Scientist: The target is phytoene dehydrogenase from Lachnospiraceae, possibly just one domain of it, and the binder is a nanobody.

Target sequence: MRVKTDKVVFSFNVTGMVMHLEELCKGKPELGRIIPTPSALSAGCGMSWAAEADKKDELLELMKENGIEYHLVKVLPMY

Starting nanobody: EVQLQASGGGLVQAGGSLRLSCAASRSIFDTYIMGWYRQAPGKQRELVASIQSNGKTFYPDSVKGRFAISRDNAENTVYLQMNSLKPEDTAVYYCNTILPSQKEFWGQGTQVTVSS

Where is the site?

Colleague: It spans the target's helical residues Thr15, Gly16, Met17, Met19, His20, Glu22, Glu23, Leu24, Glu65 and Asn66, plus Val14, Lys26, Gly67 and Glu69 in loops. Numbering is sequential along each chain, with no antibody scheme. Every structure and binding effect here comes from a model, and nothing is measured.

Scientist: Every mutation is in the nanobody, and each design is compared with the best so far, the parent sequence. What does Tyr32→Lys do in CDR1? The tyrosine lies against the target's Met17, Gly67 and Glu69 and hydrogen-bonds to the Gly67 backbone.

Colleague: It is predicted to bind better and becomes the parent sequence. Lysine gives up Gly67 but keeps Met17 and forms a salt bridge with Glu69, so opposite charges probably help. Elsewhere, the binder's Ser50 gains a hydrogen bond to His20 and its Gln52 engages Glu65 and Asn66, while Gln102 loses its bond to Asn13.

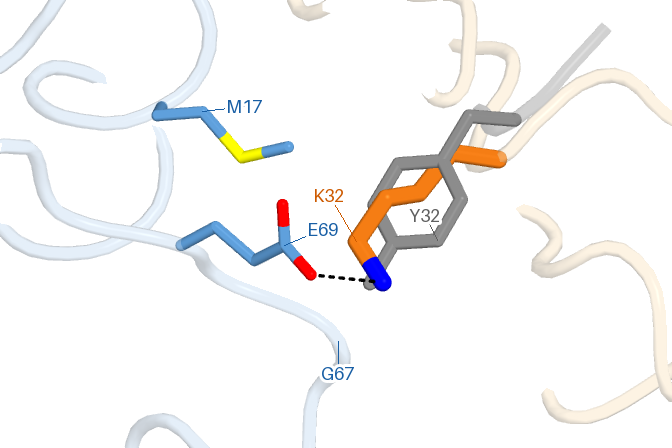
Tyr32→Lys beside Met17, Gly67 and Glu69, with the old side chain gray, the new one orange and target residues blue. Each close-up shows one of several predicted models, with close polar atoms joined by dashes; only those that persist from model to model count as bonds in the text.

Scientist: What about Ser50→Asp + Phe58→Ile in CDR2? Ser50 bonds to His20, and Phe58 covers the target's His20, Glu23 and Leu24.

Colleague: Predicted affinity decreases sharply, and no reliable binding pose emerges. Losing the flat ring or adding an acid near an acidic helix could each be responsible.

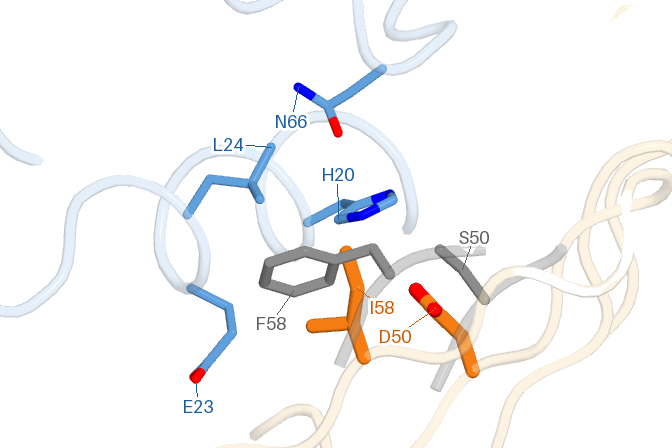
Ser50→Asp + Phe58→Ile near the target's His20, Glu23 and Leu24.

Scientist: And Lys32→His + Gln52→Ser? Lys32 touches Met17 and pairs with Glu69, while Gln52 bonds to the Glu65 backbone and rests against Asn66.

Colleague: This design is predicted to bind worse. Histidine touches Glu69 and bonds to the Gly67 backbone, but makes no salt bridge. Ser52 seems too short to reach the target, and the Ser50 bond disappears. Either mutation could account for the decline.

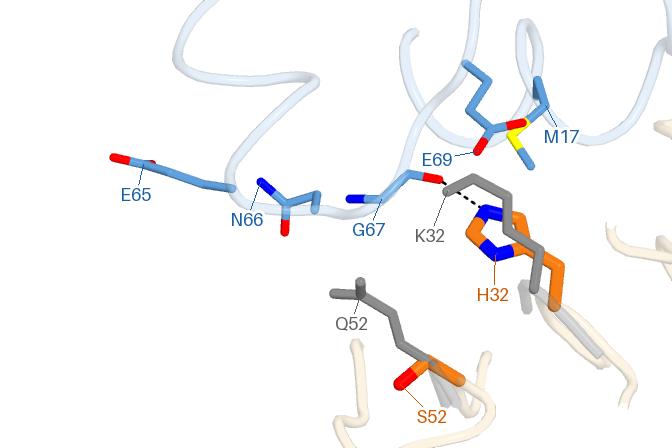
Lys32→His + Gln52→Ser with the target's Met17, Glu65, Asn66, Gly67 and Glu69.

Scientist: How does Phe58→Trp + Ile98→Leu fare? Phe58 lies across His20, Glu23 and Leu24, and Ile98, in CDR3, meets the target's Val14, Gly16 and Met17.

Colleague: The predicted effect is strongly negative, with the nanobody's placement left uncertain. Both positions stay hydrophobic, so shape may be the issue: a larger ring at one, shifted branching at the other.

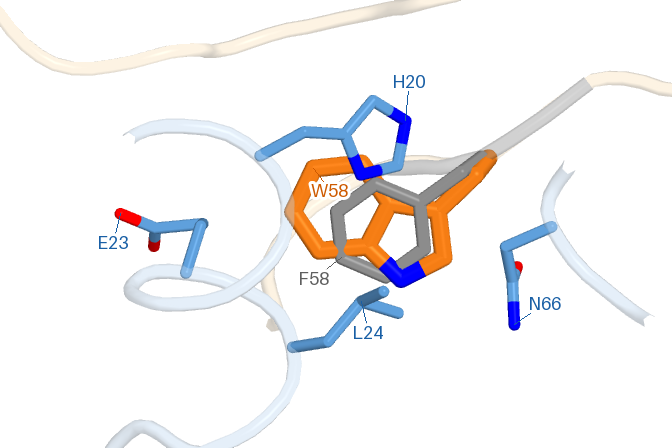
Phe58→Trp overlaid on the parent's pose, near His20, Glu23 and Leu24.

Scientist: Take Gln52→Tyr + Phe58→Tyr. The glutamine contacts Glu65 and Asn66, and the phenylalanine sits on the His20 helix.

Colleague: It is predicted to bind much worse and has no dependable pose. A ring at 52 might crowd the target, or the added hydroxyl at 58 might fit poorly.

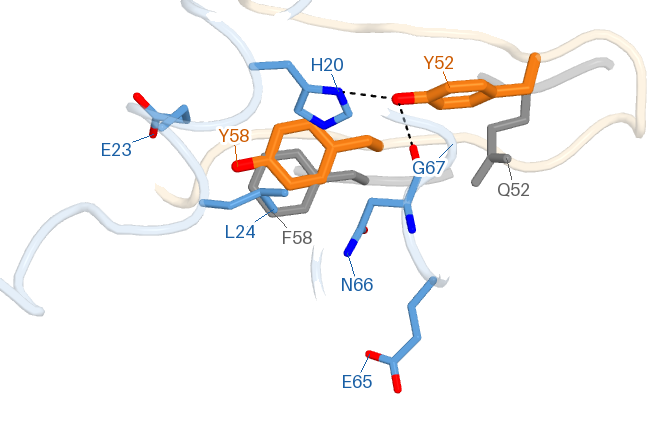
Gln52→Tyr + Phe58→Tyr beside the target's His20, Glu23, Leu24, Glu65 and Asn66.

Scientist: What of Ser50→Lys + Gln102→Asn? Ser50 bonds to His20, while Gln102, in CDR3, touches the target's Asn13 and bonds to Glu69.

Colleague: The pair is expected to hurt badly, and the model cannot settle on a complex. Lysine may need more room than serine's place offers, and asparagine shortens the reach at 102.

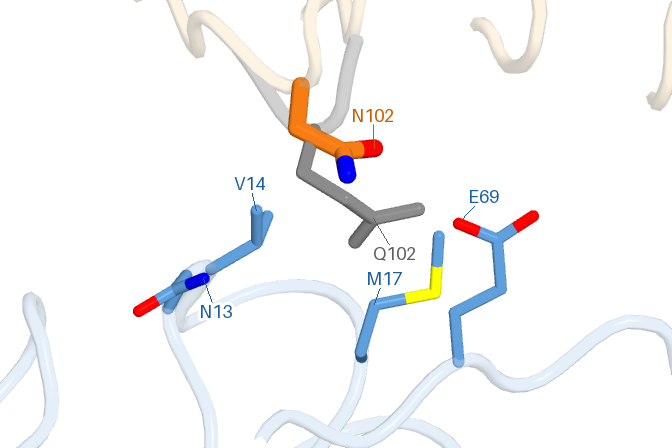
Gln102→Asn near the target's Asn13, Val14, Met17 and Glu69.

Scientist: And Gln102→Tyr alone, replacing that same contact with Asn13 and bond to Glu69?

Colleague: Predicted affinity decreases greatly. Tyrosine keeps Asn13 but loses Glu69, and over in CDR2, Ser50 and Gln52 lose their contacts too. That suggests a bulky, rigid ring here disturbs how the whole nanobody sits.

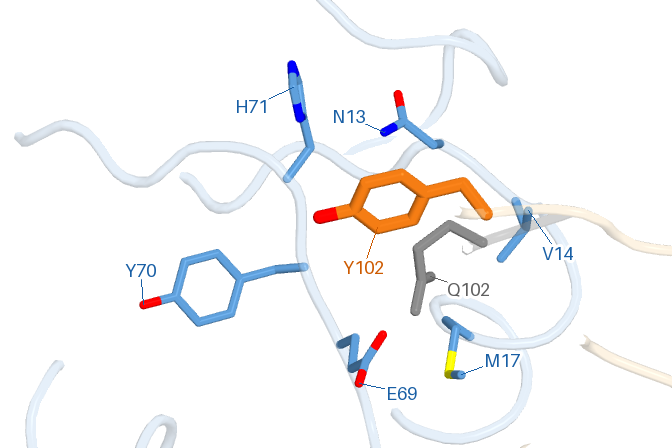
Gln102→Tyr among the target's Asn13, Val14, Met17, Glu69, Tyr70 and His71.

Scientist: What happens with Phe29→Ser + Gln102→Met? Phe29, in CDR1, has no lasting target contact, and Gln102 still meets Asn13 and Glu69.

Colleague: Predicted affinity increases, and both mutations enter the parent sequence. Methionine lies against Met17 and Glu69, so a flexible nonpolar chain may more than repay the lost hydrogen bond. Ser29 stays off the target, though an indirect contribution is possible.

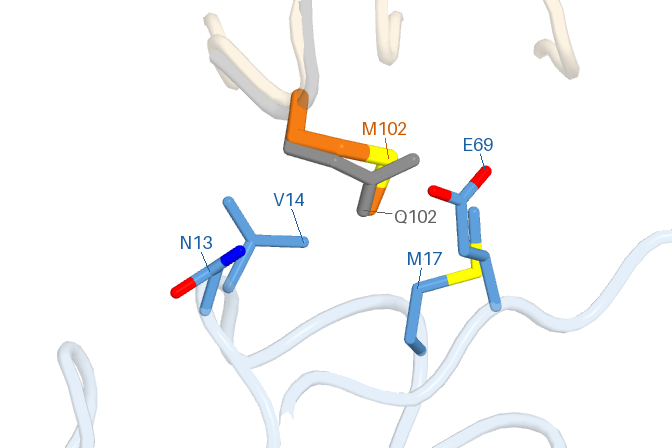
Gln102→Met beside the target's Asn13, Val14, Met17 and Glu69.

Scientist: Consider Ser50→Arg + Ile98→Arg, replacing the His20 bond and the contacts with Val14, Gly16 and Met17.

Colleague: The design is predicted to bind far worse, without a trustworthy pose. Arginine is much larger than serine, and at 98 it would bring charge to a nonpolar patch. The target's nearby acids apparently don't make every positive charge useful.

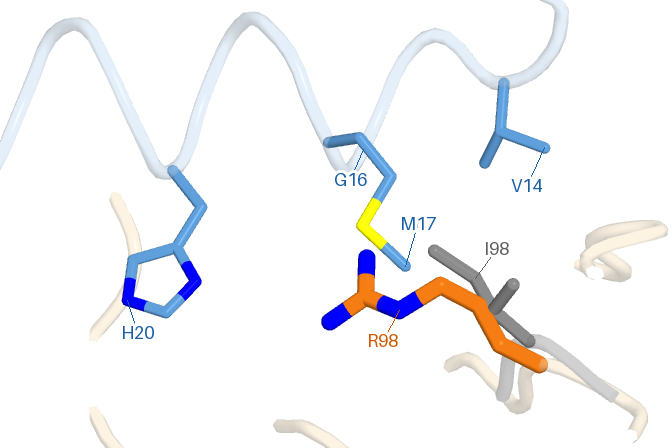
Ile98→Arg near the target's Val14, Gly16, Met17 and His20.

Scientist: How about Lys56→Leu + Glu104→Ser? Lys56, in CDR2, bonds to the Glu65 backbone. Glu104, in CDR3, touches Val14 and bonds to Thr15 and the backbone of Thr15 and Gly16.

Colleague: The predicted effect is heavily negative, and the binding mode is unresolved. Leucine's side chain cannot hydrogen-bond. Serine lacks the carboxylate that probably accepts bonds from exposed backbone NH groups where the target's helix begins.

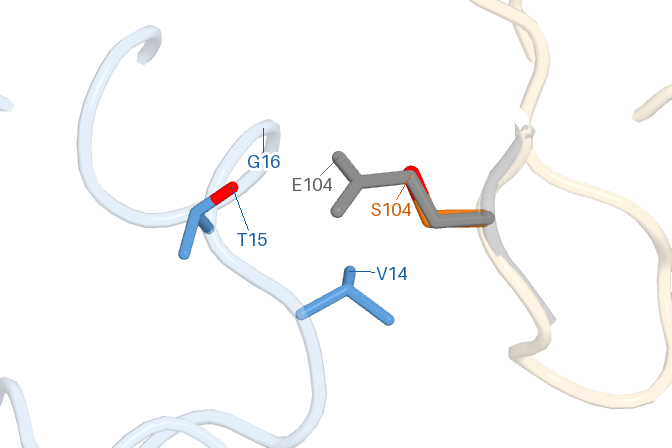
Glu104→Ser overlaid on the parent's pose, beside Val14, Thr15 and Gly16.

Scientist: And Ser50→Gly + Lys56→Asn, at the residues that bond to His20 and the Glu65 backbone?

Colleague: Together they are expected to hurt considerably, and no convincing pose remains. Glycine removes the hydroxyl and asparagine is shorter than lysine, so both bonds may be at risk.

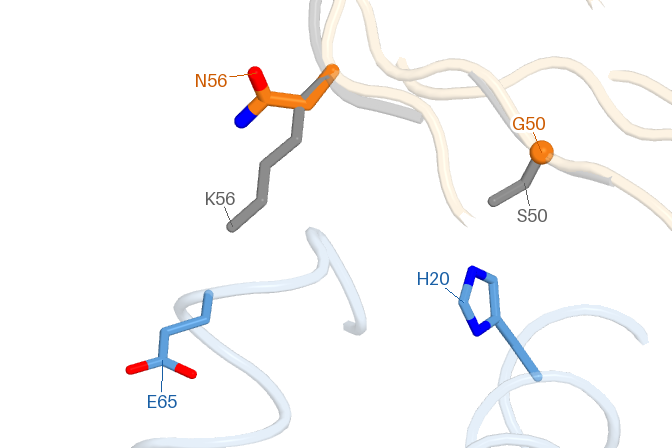
Ser50→Gly + Lys56→Asn overlaid on the parent's pose, with His20 and Glu65.

Scientist: What about Ser50→Thr + Phe58→Tyr? Both old residues contact His20, and Phe58 also covers Glu23 and Leu24.

Colleague: Predicted affinity decreases steeply. Tyrosine keeps the same partners, but threonine touches His20 without the hydrogen bond, and the binder's framework Trp106 loses Met19. This region may have little room for even an added methyl or hydroxyl.

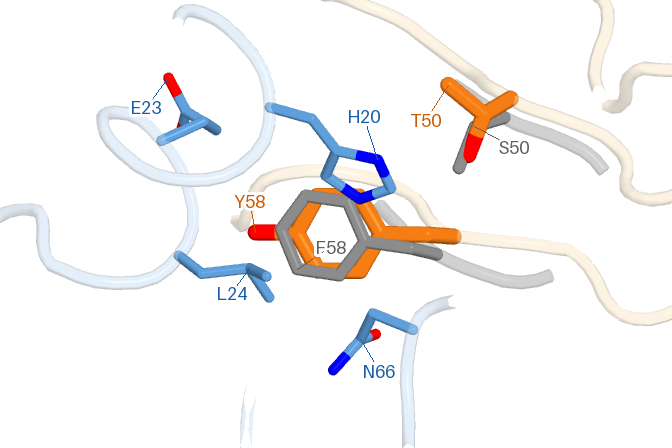
Ser50→Thr + Phe58→Tyr against the target's His20, Glu23 and Leu24.

Scientist: Now Ile98→Asn + Met102→Arg. Ile98 meets Val14, Gly16 and Met17, and Met102 meets Met17 and Glu69.

Colleague: It is predicted to bind far worse. Asn98 keeps Met17 and bonds to Glu69 but leaves Val14 and Gly16, while Arg102 only grazes Asn13 and Val14. The binder's Ile33 replaces Lys32 against Met17. Polar side chains probably cover this greasy patch poorly, even with a new hydrogen bond.

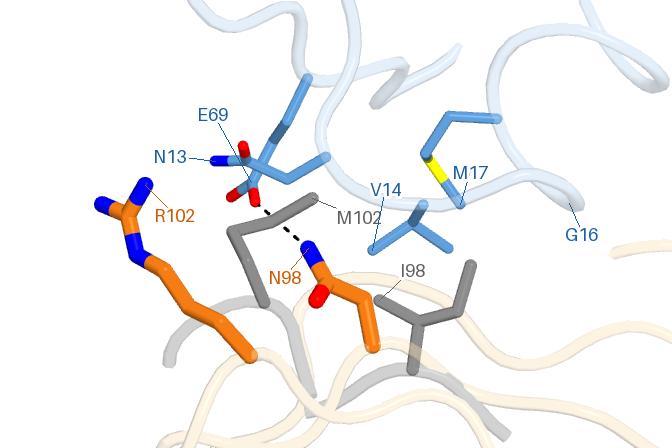
Ile98→Asn + Met102→Arg around the target's Asn13, Val14, Gly16, Met17 and Glu69.

Scientist: What does Ile33→Phe + Glu104→Leu do? Ile33, in CDR1, brushes Met17, His20 and Asn66, and Glu104 touches Val14 and bonds to Thr15 and Gly16.

Colleague: The predicted effect is severely negative, with no clear docking position. Leucine cannot accept glutamate's hydrogen bonds, and phenylalanine may crowd the interface, but their shares can't be separated.

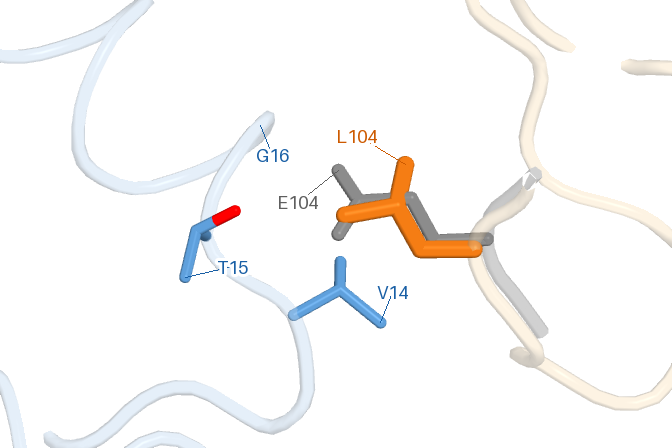
Glu104→Leu overlaid on the parent's pose, near Val14, Thr15 and Gly16.

Scientist: And Lys32→Gly alone, where lysine touches Met17 and forms the salt bridge with Glu69?

Colleague: That is expected to hurt a great deal. Glycine makes no lasting target contact, although Met102 picks up Val14. As a lone mutation, it supports the value of lysine's reach and charge, though extra loop flexibility could also matter.

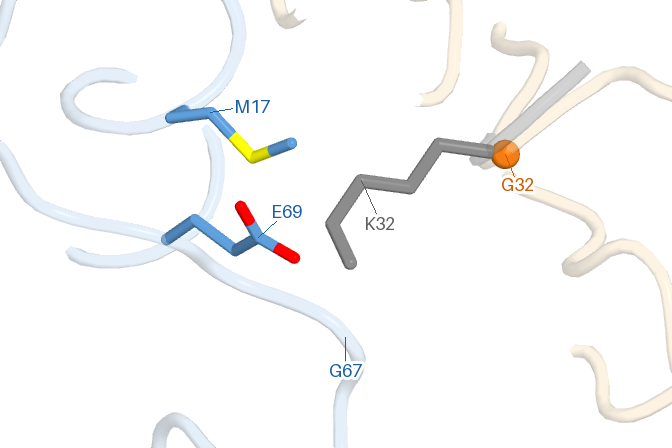
Lys32→Gly beside the target's Met17, Gly67 and Glu69.

Scientist: How does Phe58→Val + Ile98→Leu compare? Phe58 covers His20, Glu23 and Leu24, and Ile98 contacts Val14, Gly16 and Met17.

Colleague: Predicted affinity decreases sharply, and the pose is unreliable. Valine probably covers too little of the helix, but Leu98 also appears in the Trp58 design and could contribute to both results.

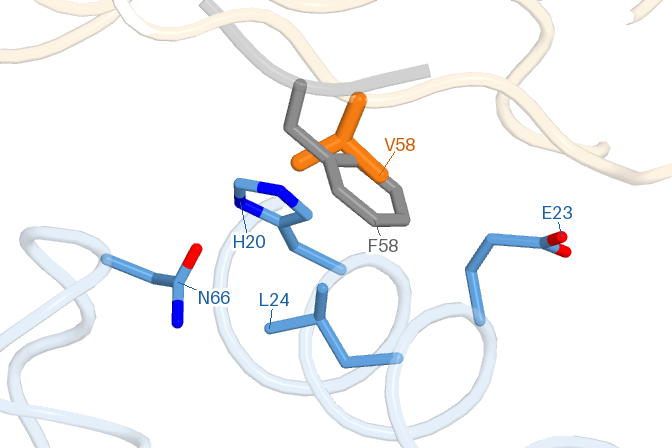
Phe58→Val near the target's His20, Glu23, Leu24 and Asn66.

Scientist: What about Lys56→Asn by itself, at the bond to the Glu65 backbone?

Colleague: It is predicted to bind worse. Asparagine hardly reaches Glu65, so lysine's length likely matters. Met102 gains Val14, but Glu104 loses its bonds to Thr15 and Trp106 loses Met19. The drop is smaller than with Ser50→Gly included, suggesting that Ser50 contributes too.

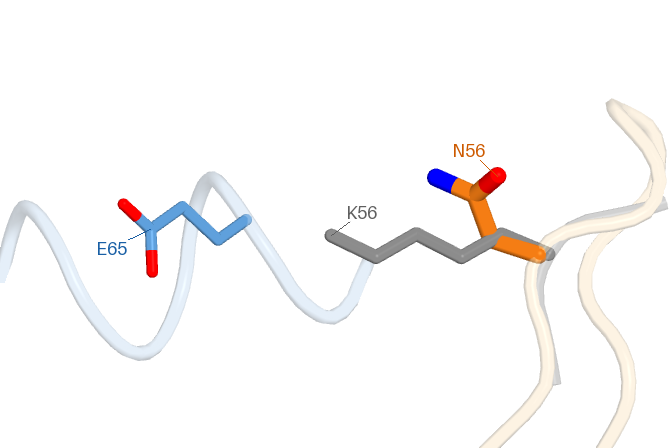
Lys56→Asn beside the target's Glu65.

Scientist: And Gln52→Ile + Met102→Gln? Gln52 bonds to the Glu65 backbone and touches Asn66, while Met102 lies against Met17 and Glu69.

Colleague: The predicted effect is negative. Isoleucine keeps Asn66 but loses the bond, and Gln102 bonds to Glu69 but leaves Met17. Ile33 again replaces Lys32 at Met17, and Trp106 loses Met19. Position 52 may prefer polar chemistry and 102 nonpolar, though this pair isolates neither.

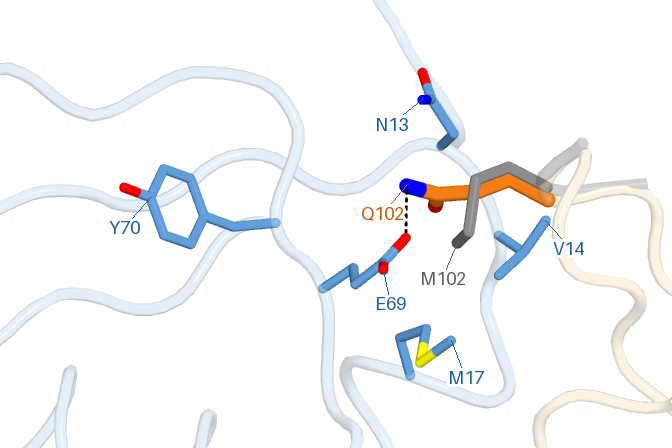
Met102→Gln near the target's Asn13, Val14, Met17, Glu69 and Tyr70.

Scientist: What happens with Ile98→Val + Pro100→Lys in CDR3? Ile98 touches Val14, Gly16 and Met17, and Pro100 has no persistent target contact.

Colleague: This design is predicted to bind better and becomes the parent sequence. Valine keeps Val14 and Met17 but leaves Gly16, Met102 gains Val14, and Lys100 stays off the target. These contacts don't clearly explain the gain. A smaller side chain with isoleucine's branching may fit better, or replacing proline may relax the loop.

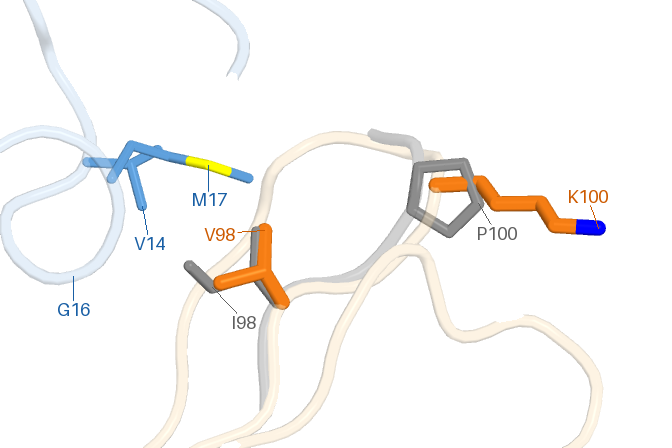
Ile98→Val + Pro100→Lys with the target's Val14, Gly16 and Met17.

Scientist: Which design comes out best overall?

Colleague: That last one, carrying Phe29→Ser + Tyr32→Lys + Ile98→Val + Pro100→Lys + Gln102→Met. It is predicted to bind far better than the start, with a confidently modelled interface.

Final nanobody: EVQLQASGGGLVQAGGSLRLSCAASRSISDTKIMGWYRQAPGKQRELVASIQSNGKTFYPDSVKGRFAISRDNAENTVYLQMNSLKPEDTAVYYCNTVLKSMKEFWGQGTQVTVSS

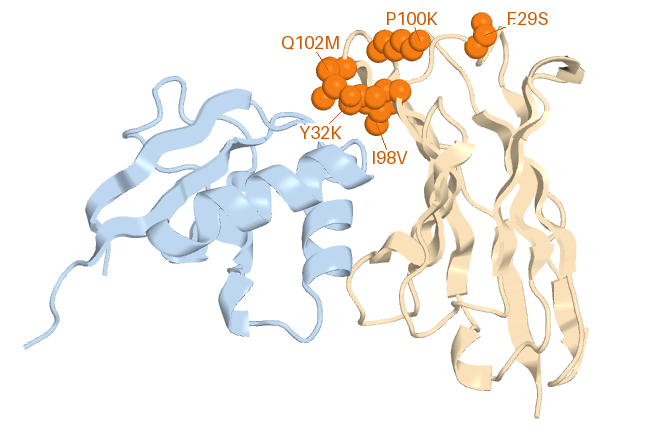
The final complex, with the target pale blue, the binder pale orange and side chains that differ from the start as orange spheres.

Scientist: So what does this target want from a binder?

Colleague: The predictions favor a long, positive side chain at binder position 32, facing Glu69. Over the target's Val14 and Met17, they favor compact, branched valine at 98 and flexible methionine at 102. Along the helix, they favor keeping Phe58 over His20, Glu23 and Leu24, with small, polar Ser50 bonding to His20. Long polar side chains reach the target's backbone: Gln52 and Lys56 at Glu65, and Glu104 at Thr15 and Gly16.

The framework contributes too, though it is never varied. Tyr37 and Trp106 meet Met19, Leu47 and Pro60 meet Glu23, and Glu46 pairs with Lys26.

The predictions argue against shortening 32 or 56 and against tyrosine at 102. On weaker evidence, from paired mutations, they also disfavor bulk or charge at 50, polar residues or leucine at 98, and replacing Gln52, Phe58 or Glu104.